Minibinder variants against a Micrococcaceae winged helix-turn-helix regulator

The starting design was a 90-residue minibinder that sat with its fourth and fifth helices against a mostly helical face of the target, a winged helix-turn-helix transcriptional regulator from Micrococcaceae. All structures and binding outcomes here were predicted by computation, and none was measured.

Target sequence: MRRAPQGADWAPCNGRRWPDESGRPAAGRVPPGAAGRSACCDFAHKGLTVHESSRQAAINGSQVDLTRTQFDILLVLMENGRTVQTKADLVRRLRNEPYSTNSYVSPGEERAVEVHLGNLRKRLGDSSRNPRWIETVRGVGYRMTQ

Starting design: QRYYENSPDFKRFASRLAYHFGLSEKEAKLAAIFTHEHSGLSLEELAKAKTIEDVFNSFLDGMLRNPGNPEMEKIAKKMFKKYDEWKASQ

Co-folded model of the target and the binder:
């Protein structure tokens, strides 16, 4: 069985334009150091797409309206793929702190992330019990599904 | 503030905070001011939040962007209790 390419589901919009284009942006866009290079999205997974600069999310090409916080959480998860993000990691990212920061995060703030994550799932039509996109790693945090 | 007292959108958001979470008028106004100051949402956008989930999300946006506010942590504790009760009733 051929191993699935690492990050194939986390590649540019539709997954077909990256990295097989050897790093050249299709529309003269900046090469994707940390993000995708698609004209229509930076990350894609099972039909869910996210484009950071336009702050657009879509499911199978149909735009999904997310709040600012919902979008930011989704973006952090999608750019980190299978790497688990703790509630504290998500709070720090929402504060625009570097990933290496270990600033204090209160239980109330972690609960706030839980509530926002649940509402994000609802807006996507996802579920925690049988997730299509967002997996809970019990006792640790959240990541994108396989 | 007179700006907030003359805003129908502010009053509507504050009333929904009070209604959904059993907050006093004072607590609801403080939470609504905090939310407007820190969430990045306009009063018009806040007034569109009708459900307990949307109203709570707006307040929590403020909390996540203004950490370490003891007064809002205290109000949030009350709101989490009501939110958990509502979730259990669904």
């Amino acid at each position: 069985m051929r191993r699935a390419p690492q990050g194939a589901d986390w590649a540019p919009c539709n997954g077909r334009r990256w990295p097989d284009e050897s790093g050249r942006p299709a529309a003269g866009r900046v090469p994707p150091g940390a993000a995708g290079r698609s004209a229509c999205c930076d990350f894609a997974h099972k039909g869910l797409t996210v484009h950071e600069s336009s702050r657009q999310a879509a499911i199978n090409g149909s735009q999904v309206d997310l709040t600012r916080t919902q979008f930011d959480i989704l973006l952090v998860l999608m750019e980190n793929g299978r790497t688990v993000q703790t509630k504290a990691d998500l709070v720090r990212r929402l504060r625009n702190e570097p990933y290496s920061t270990n600033s204090y995060v209160s239980p109330g703030e972690e609960r706030a992330v839980e509530v926002h994550l649940g509402n994000l799932r609802k807006r996507l039509g996802d579920s925690s019990r049988n997730p299509r996109w967002i997996e809970t790693v019990r006792g640790v945090g959240y990541r994108m599904t396989q | 503030q007179r700006y907030y007292e003359n805003s129908p959108d502010f009053k509507r958001f504050a009333s929904r905070l009070a209604y959904h979470f059993g907050l006093s008028e004072k607590e609801a106004k403080l939470a609504a001011i905090f939310t407007h100051e820190h969430s990045g949402l306009s009063l018009e956008e806040l007034a569109k939040a009708k459900t307990i989930e949307d109203v709570f999300n707006s307040f929590l946006d403020g909390m996540l962007r203004n950490p370490g506010n003891p007064e809002m942590e205290k109000i949030a504790k009350k709101m989490f209790k009501k939110y958990d009760e509502w979730k259990a009733s669904q």

On helix 4, the binder's Phe56, Leu60 and Leu64 covered a largely nonpolar target patch that included Val91, Ala112 and Val115. Alongside them, the binder's Asn57, Asp61 and Arg65 made hydrogen bonds, and its Glu53 and Asp54 paired with target Lys122 and Arg123. Helix 5 brought Phe80, Tyr83 and Asp84 against the target's stretch from Gly108 to Val115.

All mutations were in the binder. Each variant was built on and compared with the reference, meaning the best design up to that point.

Variant 1. Aspartate 61, which hydrogen-bonded to target Thr69 and His116 from helix 4, was mutated to proline. This left a much weaker predicted binder, and the mutation was dropped. The complex could not be modelled with confidence. Proline cannot make those side-chain bonds, and it probably also distorted the helix.

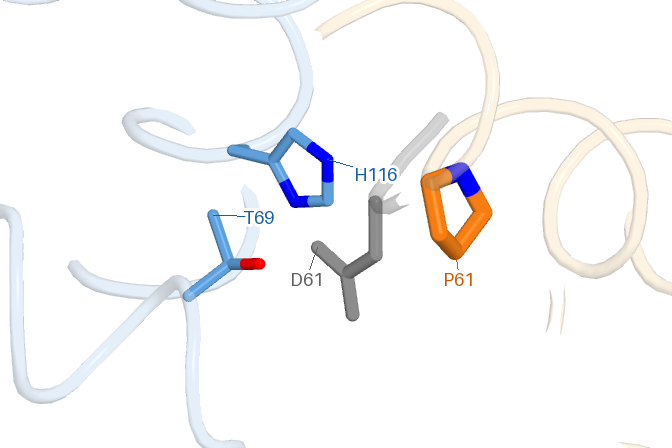
Aspartate 61 to proline near target Thr69 and His116, with the old side chain gray, the new one orange and target residues blue. Dashes in these pictures mark polar contacts in a single prediction; the text goes by what most predictions agree on, which may be fewer bonds.

Variant 2. Leucine 60, which rested against target Ala112, Val115 and His116, was mutated to valine. The mutation seemed to hurt predicted binding and was not kept. Valine no longer reached Val115, and the binder's Leu64 lost target Val91, although new contacts formed elsewhere. The shorter side chain probably underfilled the patch.

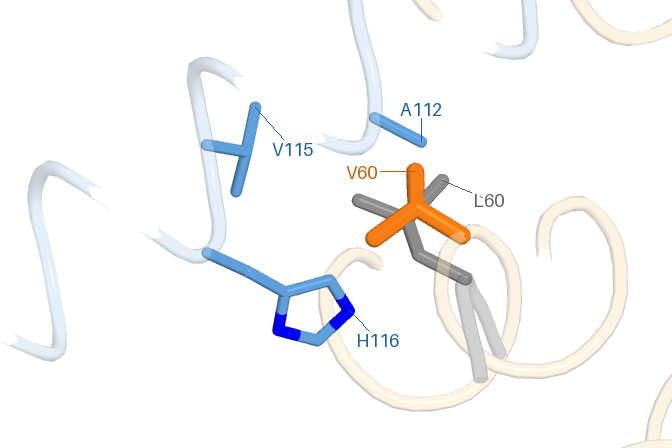
Leucine 60 to valine, with target Ala112, Val115 and His116.

Variant 3. Aspartate 61 to glutamate was combined with tyrosine 83 to lysine. The aspartate had bridged target Thr69 and His116, and the tyrosine had leaned on target Val115. Judged against the reference, the predicted hold was looser, so both were dropped. Glu61 bonded only to Thr69, Lys83 made no lasting contact, and the salt bridge to target Lys122 disappeared. Either mutation could have been responsible.

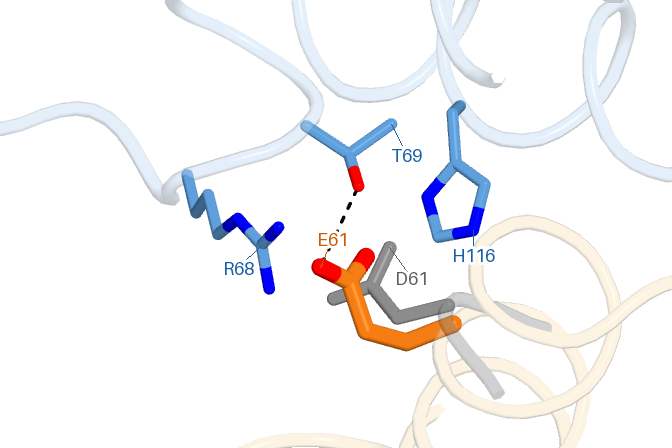
Aspartate 61 to glutamate, with target Arg68, Thr69 and His116.

Variant 4. Aspartate 61, the partner of target Thr69 and His116, was mutated to tryptophan. The effect was to reduce predicted binding sharply, and the reference stood. No reliable placement emerged. A bulky ring probably could not fit where a small carboxylate had met polar partners.

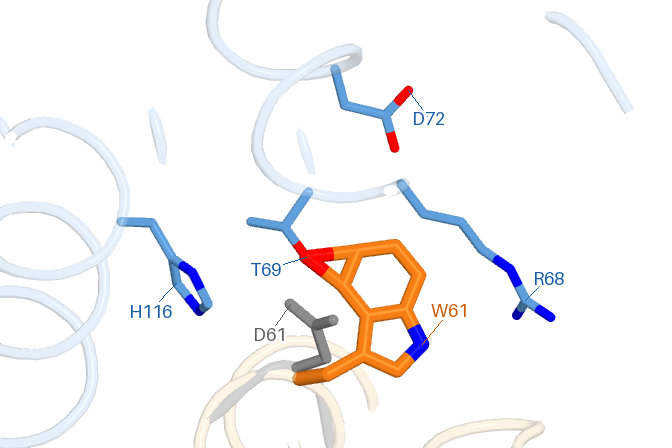
Aspartate 61 to tryptophan, with target Arg68, Thr69, Asp72 and His116.

Variant 5. The mutations were leucine 60 to arginine, glycine 68 to alanine and tyrosine 83 to tryptophan. The leucine had covered target Ala112, Val115 and His116, the tyrosine had touched Val115, and the glycine, in a loop, had no regular partner. The result was a far weaker binder in the prediction and was discarded. Its position on the target was uncertain. Burying a charge at position 60 was a plausible cause, though it was not tested alone.

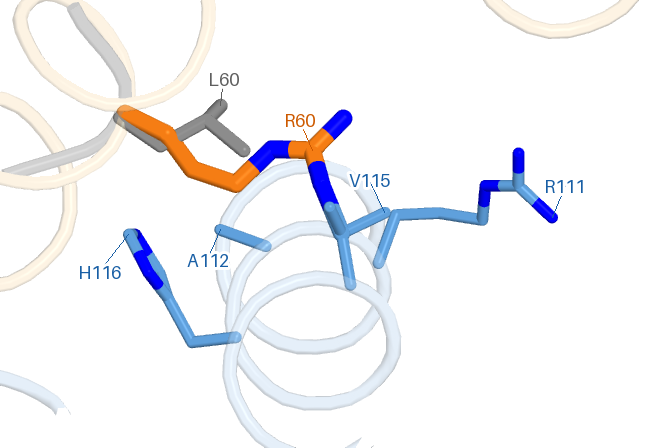
Leucine 60 to arginine, with target Arg111, Ala112, Val115 and His116.

Variant 6. Asparagine 57, which lay against target His116 and hydrogen-bonded to target Asn119, was mutated to serine. This appeared to help predicted binding, and the variant became the reference. Serine only grazed those residues, and helix 5 lost contacts with target Ser106 and Gly108. The contacts did not explain the gain, though a smaller side chain may have let helix 4 sit more comfortably.

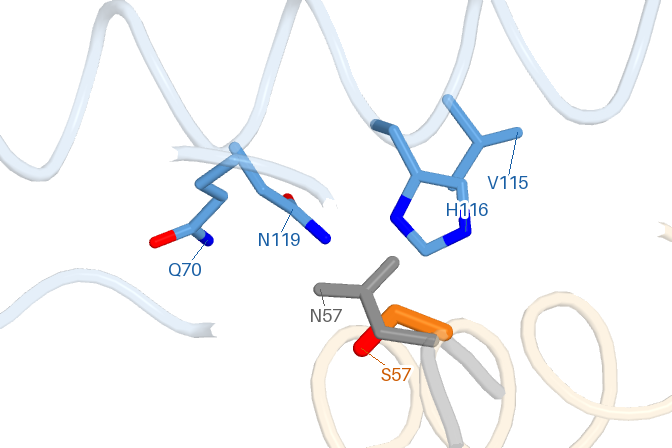
Asparagine 57 to serine, with target Gln70, Val115, His116 and Asn119.

Variant 7. Phenylalanine 80, which lay along target Arg111, was mutated to tyrosine. Compared with the reference, the modelled grip was looser, and the mutation was set aside. Tyrosine kept the Arg111 contact and added a hydrogen bond to the backbone of target Ala112, so the contacts offered no clear reason for the decline.

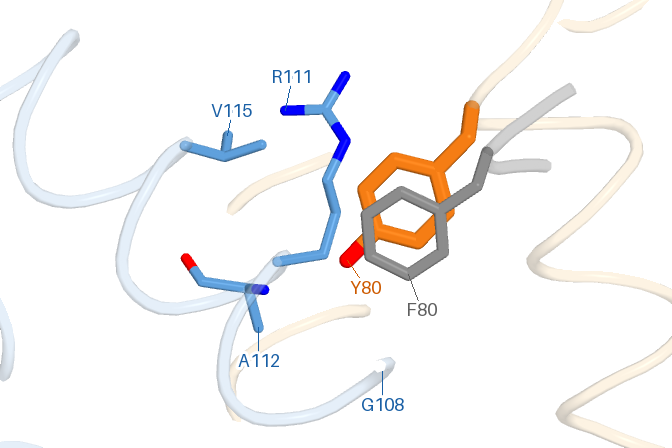
Phenylalanine 80 to tyrosine, with target Gly108, Arg111, Ala112 and Val115.

Variant 8. Serine 57 to histidine was paired with aspartate 61 to histidine. The serine had brushed target His116 and Asn119, and the aspartate had bonded to target Thr69 and His116. The pair greatly reduced predicted binding and was dropped. No trustworthy complex was obtained. Rings on successive helical turns may have crowded His116, and the carboxylate was gone as well.

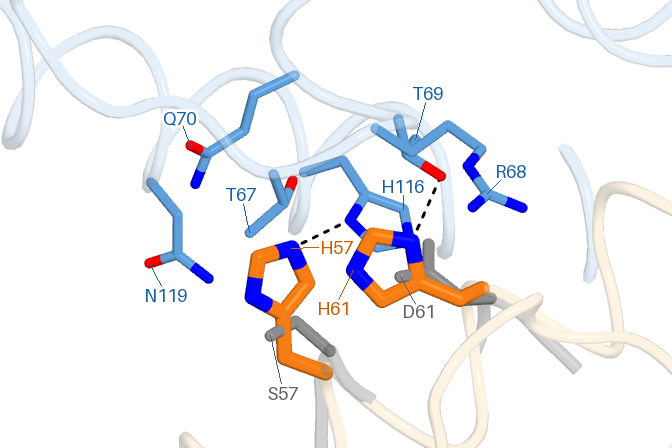
Aspartate 61 to histidine and serine 57 to histidine, with target Thr67, Arg68, Thr69, Gln70, His116 and Asn119.

Variant 9. Aspartate 61, hydrogen-bonded to target Thr69 and His116, was mutated to asparagine. This gave a weaker predicted binder, so aspartate stayed. Both hydrogen bonds survived, and contacts were even added elsewhere. Because asparagine is nearly the same shape but neutral, the result suggested that the negative charge itself mattered.

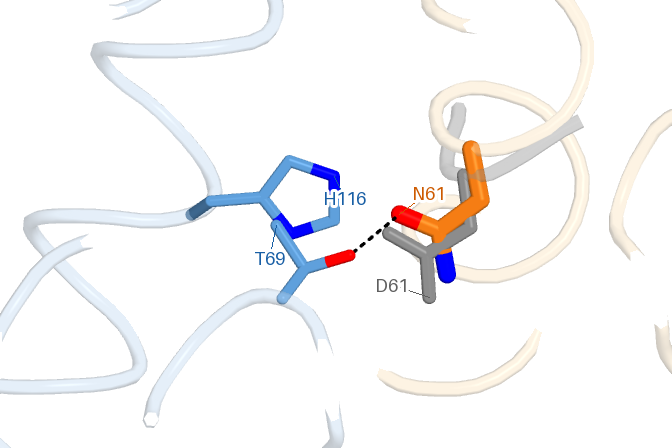
Aspartate 61 to asparagine, with target Thr69 and His116.

Variant 10. Phenylalanine 80, in contact with target Arg111, was mutated to tryptophan. The mutation seemed to harm computed binding and was not retained. The larger ring also reached target Ala112 and Val115, but the binder's Leu64 lost target Glu109 and Ala112. Tryptophan may have gained its contacts at the expense of helix 4.

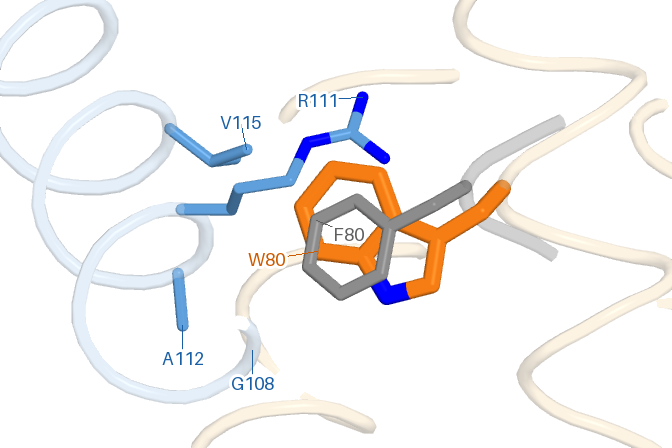
Phenylalanine 80 to tryptophan, with target Gly108, Arg111, Ala112 and Val115.

Variant 11. Serine 15 to glycine, on helix 1 and without a target partner, was combined with serine 57 to asparagine, where the serine had skimmed target His116 and Asn119. Against the reference, the predicted hold was looser, and neither was kept. Asn57 regained its His116 contact and its hydrogen bond to Asn119. The decline agreed with variant 6, although glycine may also have destabilized helix 1.

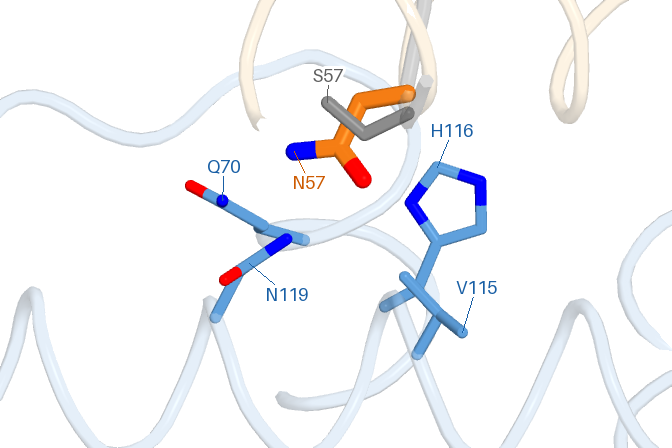
Serine 57 to asparagine, with target Gln70, Val115, His116 and Asn119.

Variant 12. Isoleucine 33 to valine, in helix 2, was combined with asparagine 66 to glycine, in the loop after helix 4. Neither residue had made sustained contact with the target. Together they boosted predicted binding greatly, and this became the reference. The new residues made no lasting contact either, but the binder's Glu73 recovered its hydrogen bond to target Ser106. Better internal packing or an easier turn may have helped position the helices, but the mutations were not separated.

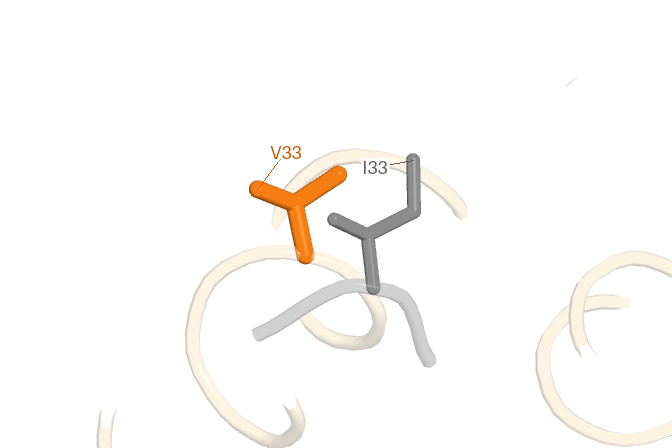
Isoleucine 33 to valine, with no target residue close enough to be drawn.

Variant 13. The mutations were serine 57 to asparagine, arginine 65 to lysine and phenylalanine 80 to methionine. The serine had grazed target His116 and Asn119, and the phenylalanine had touched target Arg111. The arginine had lain against target Arg68 despite their like charges, while bonding to target Thr69 and Asp72. The set left a much weaker predicted binder and was dropped. Asn57 bonded to Asn119 and Met80 kept Arg111, but Lys65 retained only the unfavorable closeness to Arg68. Losing arginine's flat, multiply bonding tip probably contributed.

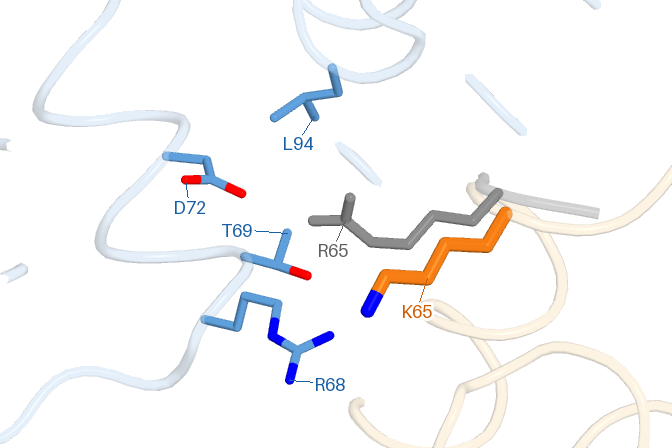
Arginine 65 to lysine, with target Arg68, Thr69, Asp72 and Leu94.

Variant 14. Lysine 26, on helix 2 and not engaged with the target, was mutated to arginine. This seemed not to matter for predicted binding, and the reference was unchanged. Arg26 also stayed clear, though the binder's Arg65 gained a hydrogen bond to the backbone of target Leu94. Swapping like charges away from the interface presumably altered little.

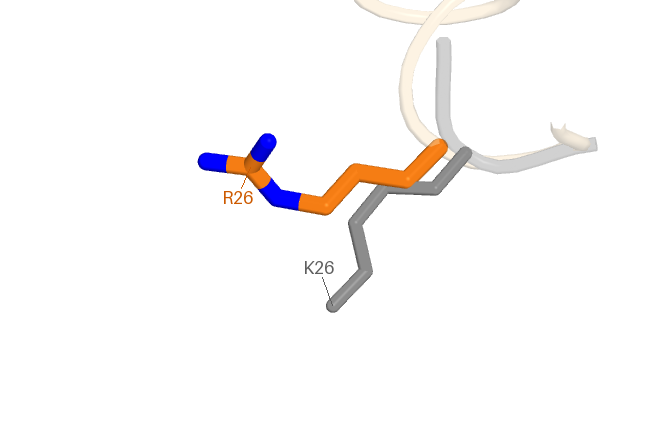
Lysine 26 to arginine, with no target residue near enough to be shown.

Variant 15. Phenylalanine 56 to proline was paired with arginine 65 to methionine. The ring had rested on target Val115, and the arginine had engaged target Arg68, Thr69 and Asp72. Relative to the reference, the computed hold was far looser, and both were discarded. The binder could not be placed reliably. Proline may have disrupted helix 4, and methionine could not replace the arginine's polar bonds.

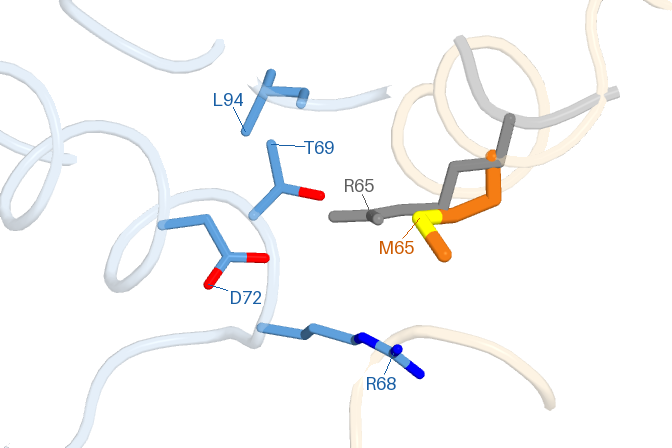
Arginine 65 to methionine, with target Arg68, Thr69, Asp72 and Leu94.

Variant 16. The mutations were phenylalanine 56 to leucine, methionine 63 to phenylalanine and phenylalanine 80 to tyrosine. The old residues had respectively touched target Val115, brushed target Glu109 and lain along target Arg111. Their joint effect was to raise predicted binding, and the variant became the reference. Leu56 kept Val115, and Phe63 covered target Gly108 and Glu109. Tyr80 lay against Gly108 and Arg111 and hydrogen-bonded to the target backbone at Gly108 and Ala112. Glycine leaves backbone exposed, which probably suited the rings. Since Tyr80 alone had fared worse in variant 7, any benefit from it apparently depended on other mutations.

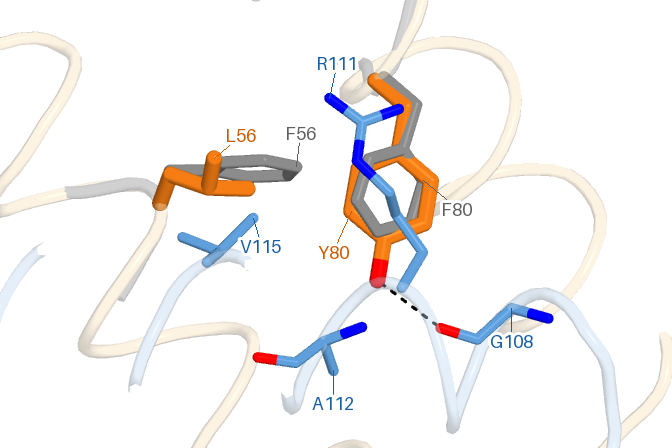
Phenylalanine 80 to tyrosine and phenylalanine 56 to leucine, with target Gly108, Arg111, Ala112 and Val115.

Variant 17. Glutamate 53 to tyrosine was combined with glutamate 73 to leucine. Glu53 had formed a salt bridge with target Lys122, and Glu73 had hydrogen-bonded to target Ser106 near the like-charged target Glu109. This made a far weaker predicted binder, and neither was kept. Tyr53 bonded to target Gln70 and touched target Asn119, while Leu73 hardly reached Ser106. The new contacts apparently could not make up for the lost polar bonds.

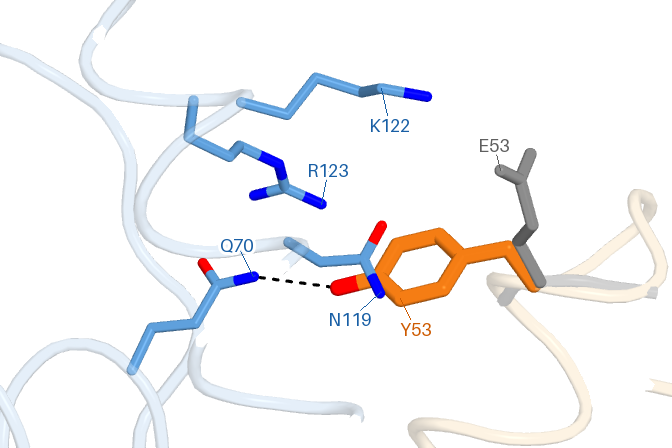
Glutamate 53 to tyrosine, with target Gln70, Asn119, Lys122 and Arg123.

Variant 18. The mutations were glutamate 53 to aspartate, serine 57 to histidine and aspartate 61 to serine. The old residues had respectively paired with target Lys122, skimmed target His116 and Asn119, and bonded to target Thr69 and His116. The set appeared to hurt predicted binding and was dropped. His57 hydrogen-bonded to target Thr67, His116 and Asn119, but Asp53 lost the salt bridge, Ser61 held only Thr69, and the binder's Leu56 left target Val115. These losses probably outweighed the added bonds.

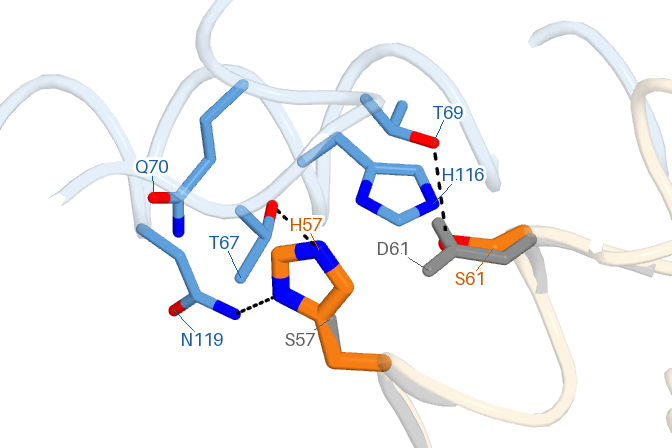
Serine 57 to histidine and aspartate 61 to serine, with target Thr67, Thr69, Gln70, His116 and Asn119.

Variant 19. The mutations were glutamate 53 to proline, serine 57 to lysine and glutamate 73 to methionine. The glutamates had bonded to target Lys122 and Ser106, and the serine had lightly touched target His116 and Asn119. Judged against the reference, the predicted hold was much looser, so the reference stood. Pro53 had no regular partner, Lys57 leaned on His116, and Met73 touched Ser106 without a hydrogen bond. The binder's Leu56 again lost target Val115. As in variant 17, removing both glutamates was a possible cause.

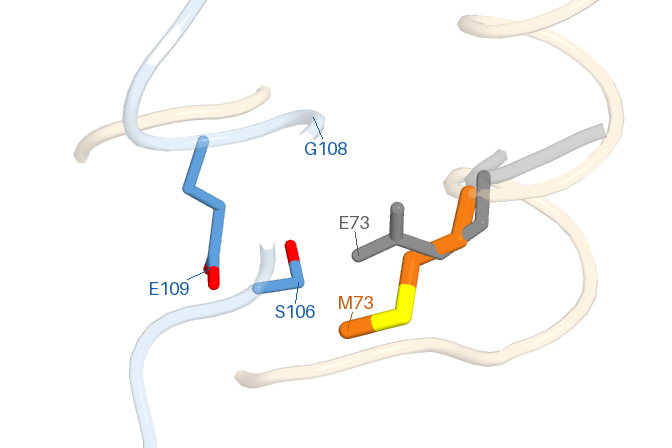
Glutamate 73 to methionine, with target Ser106, Gly108 and Glu109.

The best design overall was variant 16, which carried Val33, Leu56, Ser57, Phe63, Gly66 and Tyr80. It had a confidently modelled interface and was predicted to bind far better than the starting design.

Final design: QRYYENSPDFKRFASRLAYHFGLSEKEAKLAAVFTHEHSGLSLEELAKAKTIEDVLSSFLDGFLRGPGNPEMEKIAKKMYKKYDEWKASQ

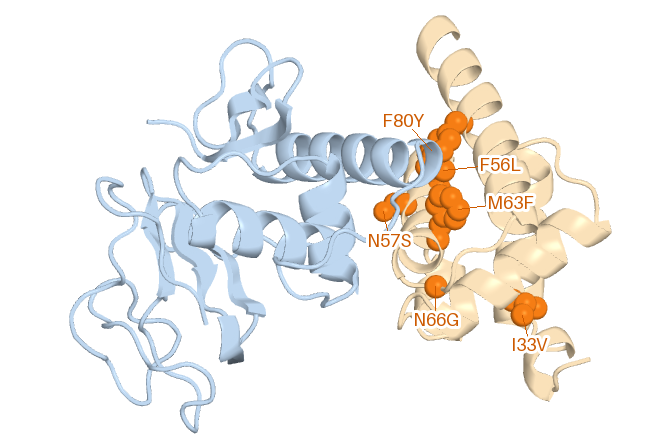
The final complex, with the target pale blue, the binder pale orange and side chains that differ from the start as orange spheres.

The predictions favored a binder whose helix 4 laid nonpolar side chains over target Val91, Ala112 and Val115, with leucine rather than valine at 60, leucine at 64, and leucine or phenylalanine at 56. Beside these, they favored aspartate at 61 for target Thr69 and His116, since even asparagine fell short, and a small serine at 57. Variants that replaced the binder's Arg65 (partnering target Thr69 and Asp72), Glu53 (target Lys122) or Glu73 (target Ser106) all fared worse, though always alongside other mutations. The binder's Asp84 remained paired with target Arg111 and was never varied.

Near target Gly108, the predictions favored Phe63 and Tyr80 as a set with Leu56, and away from the interface they favored Val33 with Gly66. They argued against proline in helix 4, bulky or neutral residues at 61, tryptophan at 80 and, less certainly, a charge at 60. Extra contacts alone were a poor guide to predicted binding.